The target, a translation elongation factor EFTu-like domain-containing protein: MVEEKIGIVEHFFTNVSVAAIKITDGELKVGDTVHFVGATTDFKQKIDSMEINRVPVQSVKPGDDVGIKVKERVREHDVVYKVPEE

The starting binder, a nanobody (VHH): QVQLVESGGGLVQAGGSLRLSCAASGFTGTEYYMRWYRQAPGKEREWVAAIDTGGGSIYYADSVKGRFTISRDNAKNTVYLQMNSLKPEDTAVYYCNVYYIRGGRILGSYWGQGTQVTVSA

This is the structural model for those sequences.
Amino acid sequence: MVEEKIGIVEHFFTNVSVAAIKITDGELKVGDTVHFVGATTDFKQKIDSMEINRVPVQSVKPGDDVGIKVKERVREHDVVYKVPEE
Amino acid sequence: QVQLVESGGGLVQAGGSLRLSCAASGFTGTEYYMRWYRQAPGKEREWVAAIDTGGGSIYYADSVKGRFTISRDNAKNTVYLQMNSLKPEDTAVYYCNVYYIRGGRILGSYWGQGTQVTVSA
């Protein structure tokens, strides 16, 4: 089972620990686990909530810009991968 | 199939230099990140330096900026860490880490066995 790219981090809002992510491929839903990977970044996180324009959403598709609160700092250009279910 | 071989560790006096190598085999192409981590006794493993896939972007932890230089030789699939002005605080086991990525997919994450660097006063 492989992790597939679903998006790229565009910005990190440090005061609220929110990553702005451009979804580029696939689909992402609340409850999925994602893996943030970059030169300085390597962690997995289950998604408890997502927002588009400060409105909660349950799923996102390519083309969407989504806000997700993250447990660790991320950086612009970090890649977001979807972790397959067990 | 994928193997990482670290070398170049040793004992050196403070102010000295060492050059670490991480040779990777079993990959096809250049779609991977190569990173150096270190772990001192009784401490958590910490990130030291990284070089990204194909783009040549290079990053350093603040504690090593200006003293360490990461480079890669794509023809040899080898990453180097030149460590200058070494301090006793740099004493650690140094690990090489690779994510192998192809077509937007993580195909694997691999670690070397580590190489000991000891810096004496």

The site of interest on the target comprises strand residues E3, E4, K5, H35, V37, G38, T41, D42 and Y81, and loop residues M1, V2, D25, A39 and T40. Numbering runs sequentially along each chain, with no antibody scheme.

All structures and outcomes here are computed rather than measured, so every effect on binding is a prediction. Each mutant is built from and compared with the incumbent, the best design so far. At first that is the starting nanobody, which has no reliable placement on the target.

## Mutant 1

Problem: Classify the predicted effect on affinity of the binder replacements R35→N in CDR1 and R105→Y in CDR3: enhancing, neutral or detrimental?

Solution: Detrimental, by prediction. Both positions give up a positive charge, but neither design docks reliably, so contacts cannot explain the decline. The replacements are dropped.

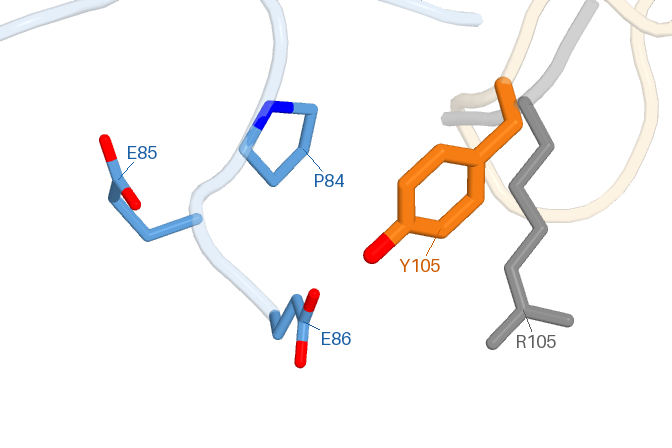
Binder R105→Y near target P84, E85 and E86, with the old binder overlaid on the new pose, the old side chain gray, the new one orange and target residues blue. These views use one predicted model apiece and draw its polar contacts as dashes; the text follows the consensus of the predictions, so the two can differ.

## Mutant 2

Problem: The claim is that R35→Y in CDR1, with Y99→Q, G104→Y and R105→N in CDR3, gives a better predicted binder than the incumbent. Agree or disagree?

Solution: Disagree; it is predicted to bind worse. Two arginines go, a tyrosine becomes an amide and a flexible glycine gains a ring. With no settled pose, none can be singled out, and the incumbent stays.

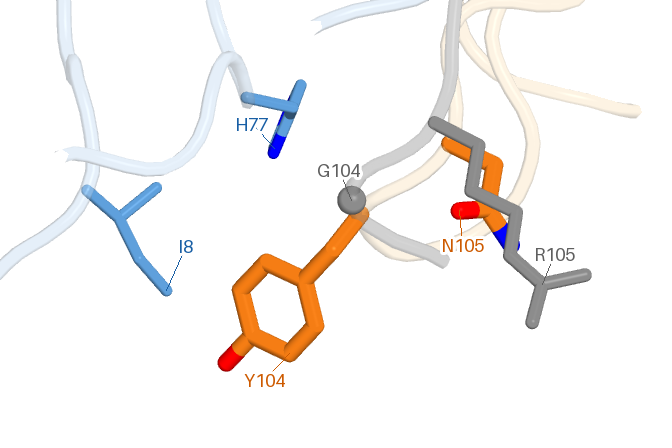
Binder G104→Y and R105→N near target I8 and H77, with the old binder overlaid on the new pose.

## Mutant 3

Problem: Had the binder carried Y59→D in CDR2 and G104→K in CDR3, would it be expected to hold the target more firmly?

Solution: No, less firmly in the model. An acid replaces an aromatic ring and a long cation replaces glycine. Where these charges land is uncertain, and neither is kept.

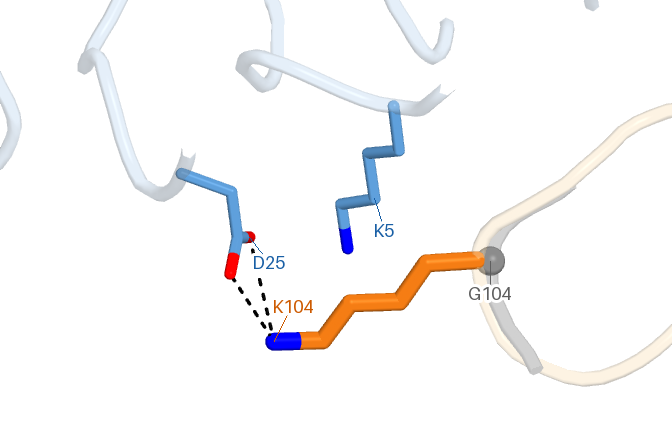
Binder G104→K with target K5 and D25.

## Mutant 4

Problem: If Y33→R and R35→Y were made in CDR1, with I106→L and L107→I in CDR3, would predicted binding suffer?

Solution: Yes, it is expected to suffer. Composition is unchanged, since each pair trades places, which suggests that the location of these side chains matters. No dependable contacts show which swap hurts, and both are discarded.

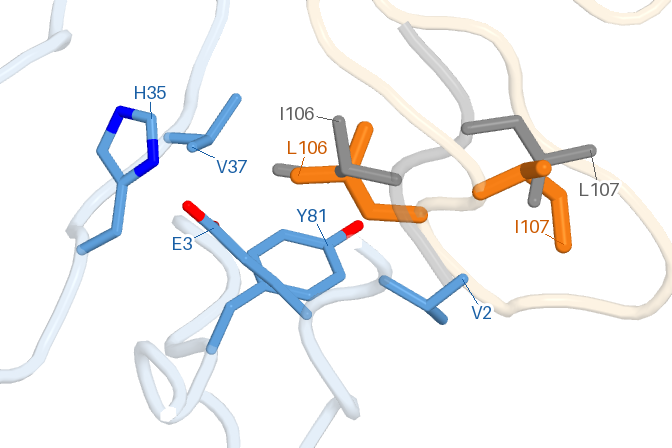
Binder I106→L and L107→I with target V2, E3, H35, V37 and Y81.

## Mutant 5

Problem: With G104→Y alone in CDR3, is modeled binding tightened or loosened?

Solution: Loosened, by the look of the model. Glycine allows backbone shapes that tyrosine disfavors, and the ring needs room, but the pose is too uncertain to show whether either matters. Glycine stays.

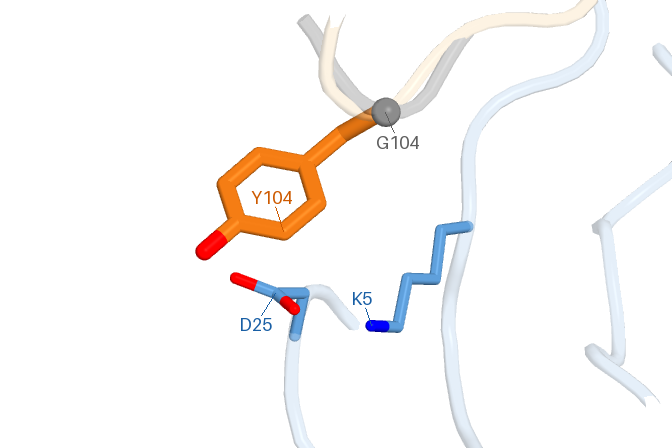
Binder G104→Y with target K5 and D25.

## Mutant 6

Problem: Classify the computed effect of Y99→V in CDR3 on affinity: enhancing, neutral or detrimental?

Solution: Detrimental, as computed. Valine lacks tyrosine's reach and polar tip, and either loss may count, though there are no reliable contacts to check. The incumbent is unchanged.

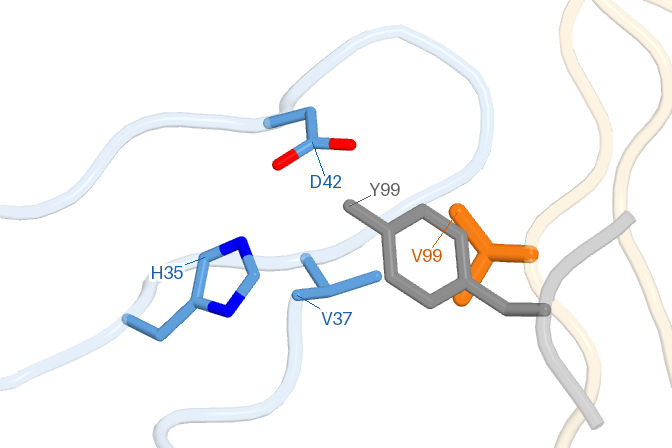
Binder Y99→V with target H35, V37 and D42.

## Mutant 7

Problem: The claim is that L107→E in CDR3 improves predicted binding over the incumbent. Agree or disagree?

Solution: Disagree; predicted binding is worse. Trading a hydrocarbon side chain for an acid is the only change, so this position may prefer nonpolar character. That is an inference without a firm pose behind it. Leucine stays.

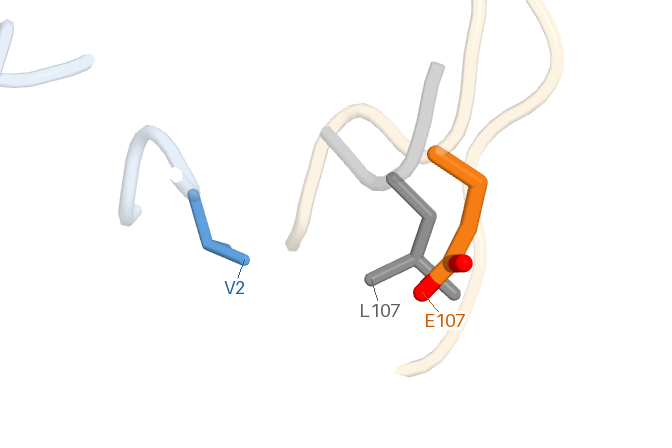
Binder L107→E with target V2.

## Mutant 8

Problem: Had CDR3 carried G104→E and I106→D, would the modeled binder grip the target more firmly?

Solution: No, the predicted grip is weaker. The loop gains two negative charges and loses a hydrophobic side chain. The docking remains too doubtful to reveal a cause, and the pair is set aside.

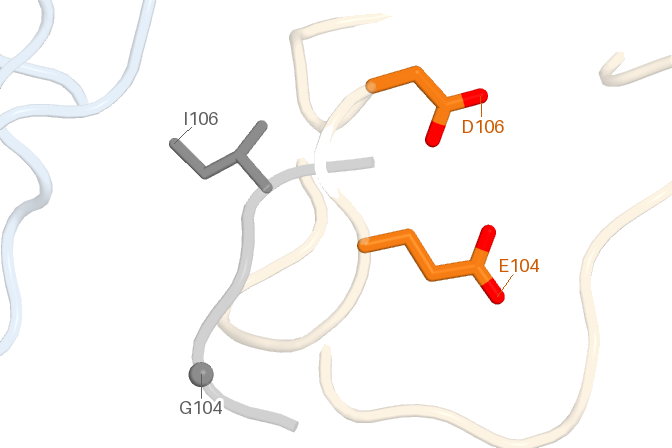
Binder I106→D and G104→E, with the old binder overlaid on the new pose and no target residue near enough to draw.

## Mutant 9

Problem: If Y33→F and R35→N were made in CDR1, with Y99→N and R105→H in CDR3, would computed binding suffer?

Solution: Yes, computed binding suffers. The binder sheds a hydroxyl, a tyrosine ring and two long cations at once. Their separate roles cannot be read from an unsettled complex, and the incumbent stands.

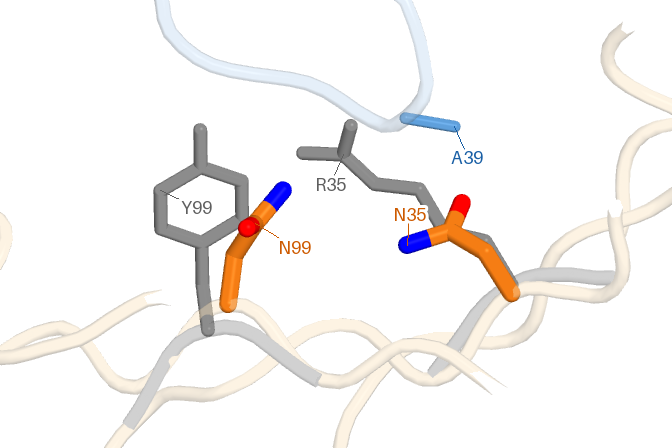
Binder R35→N and Y99→N near target A39, with the old binder overlaid on the new pose.

## Mutant 10

Problem: With I106→V in CDR3, is predicted binding tightened or loosened?

Solution: Loosened, the prediction says. Valine keeps isoleucine's branching but is one carbon smaller, hinting that size is useful here. No trustworthy contacts confirm this, and valine is not adopted.

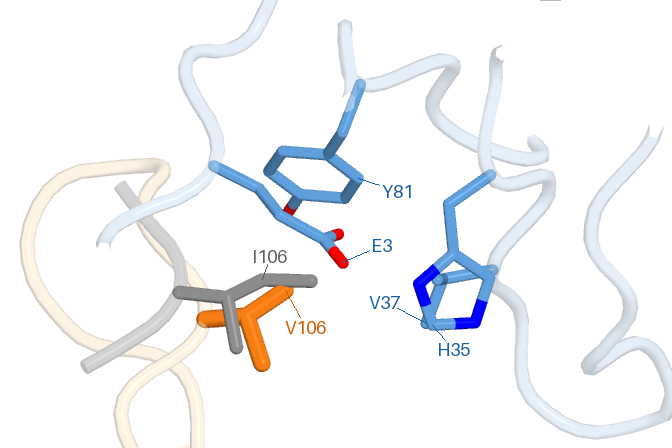
Binder I106→V with target E3, H35, V37 and Y81.

## Mutant 11

Problem: Classify the predicted effect on affinity of Y33→R in CDR1, with I101→V, G104→E and L107→F in CDR3: enhancing, neutral or detrimental?

Solution: Detrimental, in the model. Two charges appear while one hydrophobic side chain shrinks and another grows. Lacking a clear binding mode, the result has no contact explanation. None carries forward.

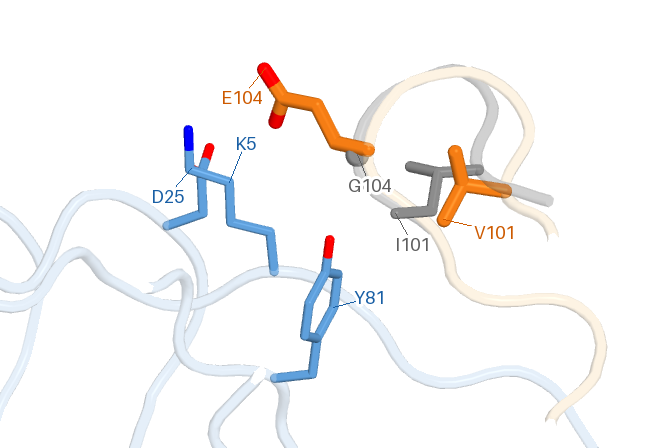
Binder G104→E and I101→V with target K5, D25 and Y81.

## Mutant 12

Problem: The claim is that Y99→V, G104→Y, R105→V and L107→V, all in CDR3, make a better predicted binder. Agree or disagree?

Solution: Disagree; it is expected to bind worse. Y99→V and G104→Y are each unfavorable alone, and the extra valines do not rescue them. Placement is still unresolved, and the incumbent remains.

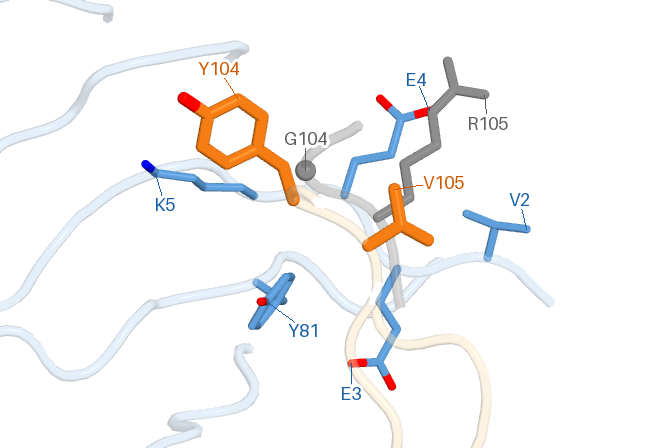
Binder G104→Y and R105→V with target V2, E3, E4, K5 and Y81.

## Mutant 13

Problem: Had CDR3 carried I101→S, would the binder be predicted to hold on more firmly?

Solution: No, less firmly, as modeled. Small, polar serine removes nonpolar surface that might support the loop or meet the target, and the uncertain pose cannot distinguish these. Isoleucine stays.

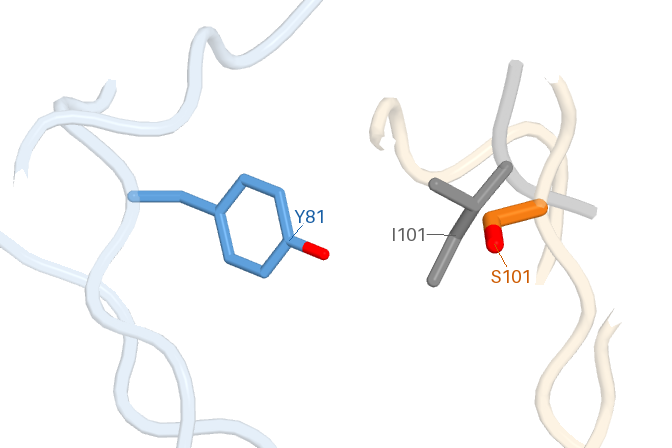
Binder I101→S with target Y81.

## Mutant 14

Problem: If Y99→E and I106→Y were made in CDR3, would predicted binding suffer?

Solution: No, it is actually predicted to improve, and this mutant becomes the incumbent. A credible pose now emerges. Binder Y106 forms a backbone-to-backbone hydrogen bond with target E3 and rests against target E3, H35, V37 and Y81. A broad ring plausibly suits this partly aromatic, partly aliphatic patch better than the smaller residues tried there.

Binder E99 lies against target V37 and D42, although being near D42 puts two negative charges together. Tyrosine is thus the easier replacement to rationalize, but the gain belongs to the pair.

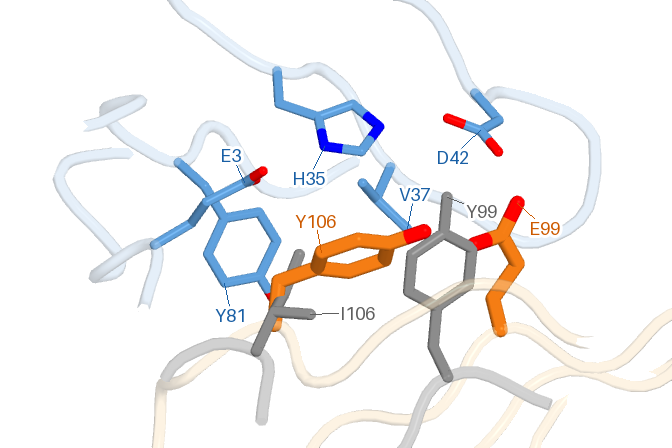
Binder I106→Y and Y99→E with target E3, H35, V37, D42 and Y81.

## Mutant 15

Problem: With Y59→N in CDR2 and G104→A, R105→K and Y106→F in CDR3, is modeled binding tightened or loosened?

Solution: Loosened, going by the model, so mutant 14 remains the incumbent. In that design, binder Y59 touches target A39 and T40, binder G104 pairs its backbone with that of target K5, binder R105 leans on target V2 and E4, and binder Y106 covers the patch around target V37.

With the four replacements, the pose is no longer dependable. Losing the ring at 59, the flexibility at 104 or the hydroxyl at 106 could each contribute, but no change is isolated.

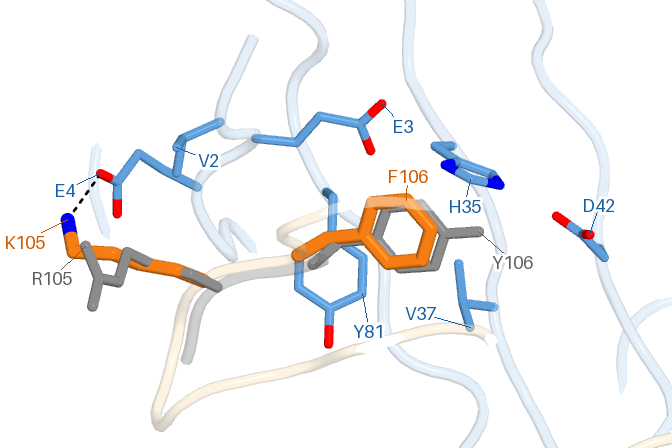
Binder Y106→F and R105→K with target V2, E3, E4, H35, V37, D42 and Y81.

## Mutant 16

Problem: Classify the computed effect on affinity of Y32→G in CDR1, with R102→K, G104→D and R105→K in CDR3: enhancing, neutral or detrimental?

Solution: Enhancing, as computed, and all four enter the incumbent. Binder K105 keeps arginine's contact with target V2 and forms a salt bridge with target E4, which arginine only touches. Binder D104 retains the backbone hydrogen bond to target K5 and now also nestles against that lysine, though it sits near the like charge of target D25.

Binder positions 32 and 102 have no lasting target contact before or after. Elsewhere, binder L107 gains contact with target V2, while binder I101 leaves target Y81. A closer fit along the target's N-terminal segment may explain the gain, but no single replacement can claim it.

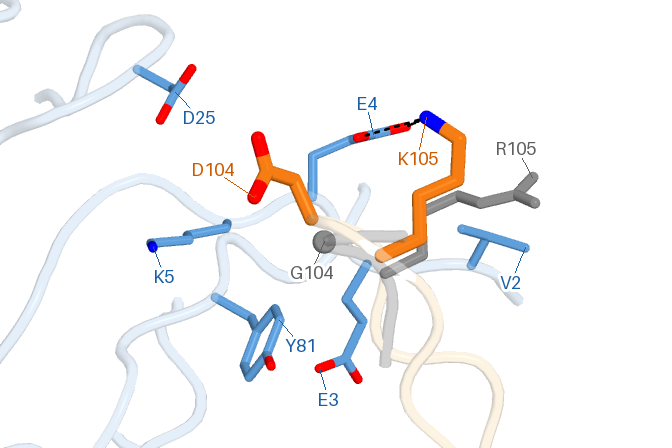
Binder G104→D and R105→K with target V2, E3, E4, K5, D25 and Y81.

## Mutant 17

Problem: The claim is that K105→Y in CDR3 gives a better predicted binder than the incumbent. Agree or disagree?

Solution: Disagree; predicted binding is about equal, and lysine stays. Tyrosine gives up the salt bridge to target E4 but lies against both target V2 and E4. Either the ring's surface compensates or the charge pair contributes little.

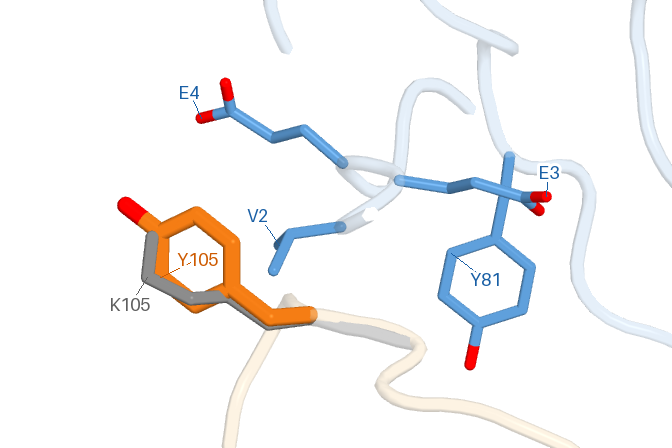
Binder K105→Y with target V2, E3, E4 and Y81.

## Mutant 18

Problem: Had CDR2 carried A50→V, would the binder be expected to hold the target more firmly?

Solution: Yes, more firmly by prediction, and valine joins the incumbent. Both alanine and valine touch target A39, so the added methyl groups probably make an existing nonpolar contact snugger. The gain comes even though binder R35 loses a hydrogen bond to the backbone of target T41.

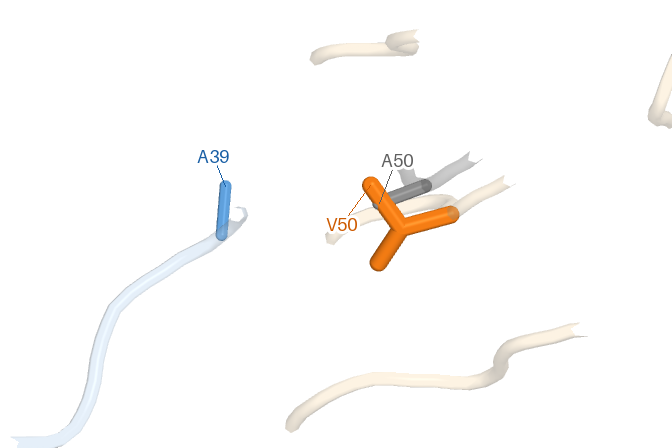
Binder A50→V with target A39.

## The final design

The best design overall is mutant 18: QVQLVESGGGLVQAGGSLRLSCAASGFTGTEGYMRWYRQAPGKEREWVAVIDTGGGSIYYADSVKGRFTISRDNAKNTVYLQMNSLKPEDTAVYYCNVEYIKGDKYLGSYWGQGTQVTVSA

It carries Y32→G, A50→V, Y99→E, R102→K, G104→D, R105→K and I106→Y. It is predicted to bind far better than the starting nanobody, with moderate confidence in the modeled interface.

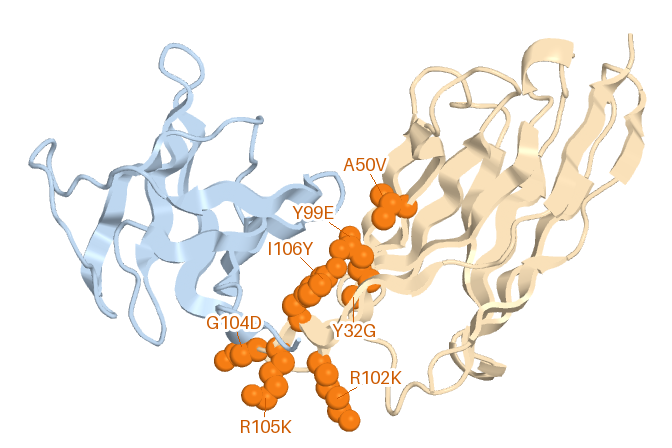
The whole final complex, with the target pale blue, the binder pale orange and side chains that differ from the start as orange spheres.

## What this target wants

The predictions favor a CDR3 that runs along the target's N-terminal strand, with binder positions 104 and 106 bonded backbone to backbone with target K5 and E3. The best designs place tyrosine at 106 against target H35, V37 and Y81, and nonpolar leucine at 107 against target V2. Position 105 accepts lysine or tyrosine beside target V2 and E4. Binder E99 and D104 arrive in improved designs, but neither is tested alone and each lies near a target acid, so their charges are not established needs.

Around target V37 to T40, the predictions favor valine over alanine at binder position 50. Aromatic binder residues Y33, Y59 and framework W47 supply further contact, while binder R35 hydrogen-bonds to the backbone of target G38 and A39. Every mutant replacing binder Y33, R35 or Y59 fares worse, though always alongside other changes.

Judging from single replacements in the starting nanobody, whose pose is uncertain, the predictions also favor avoiding valine at 99 or 106, serine at 101, tyrosine at 104 and glutamate at 107.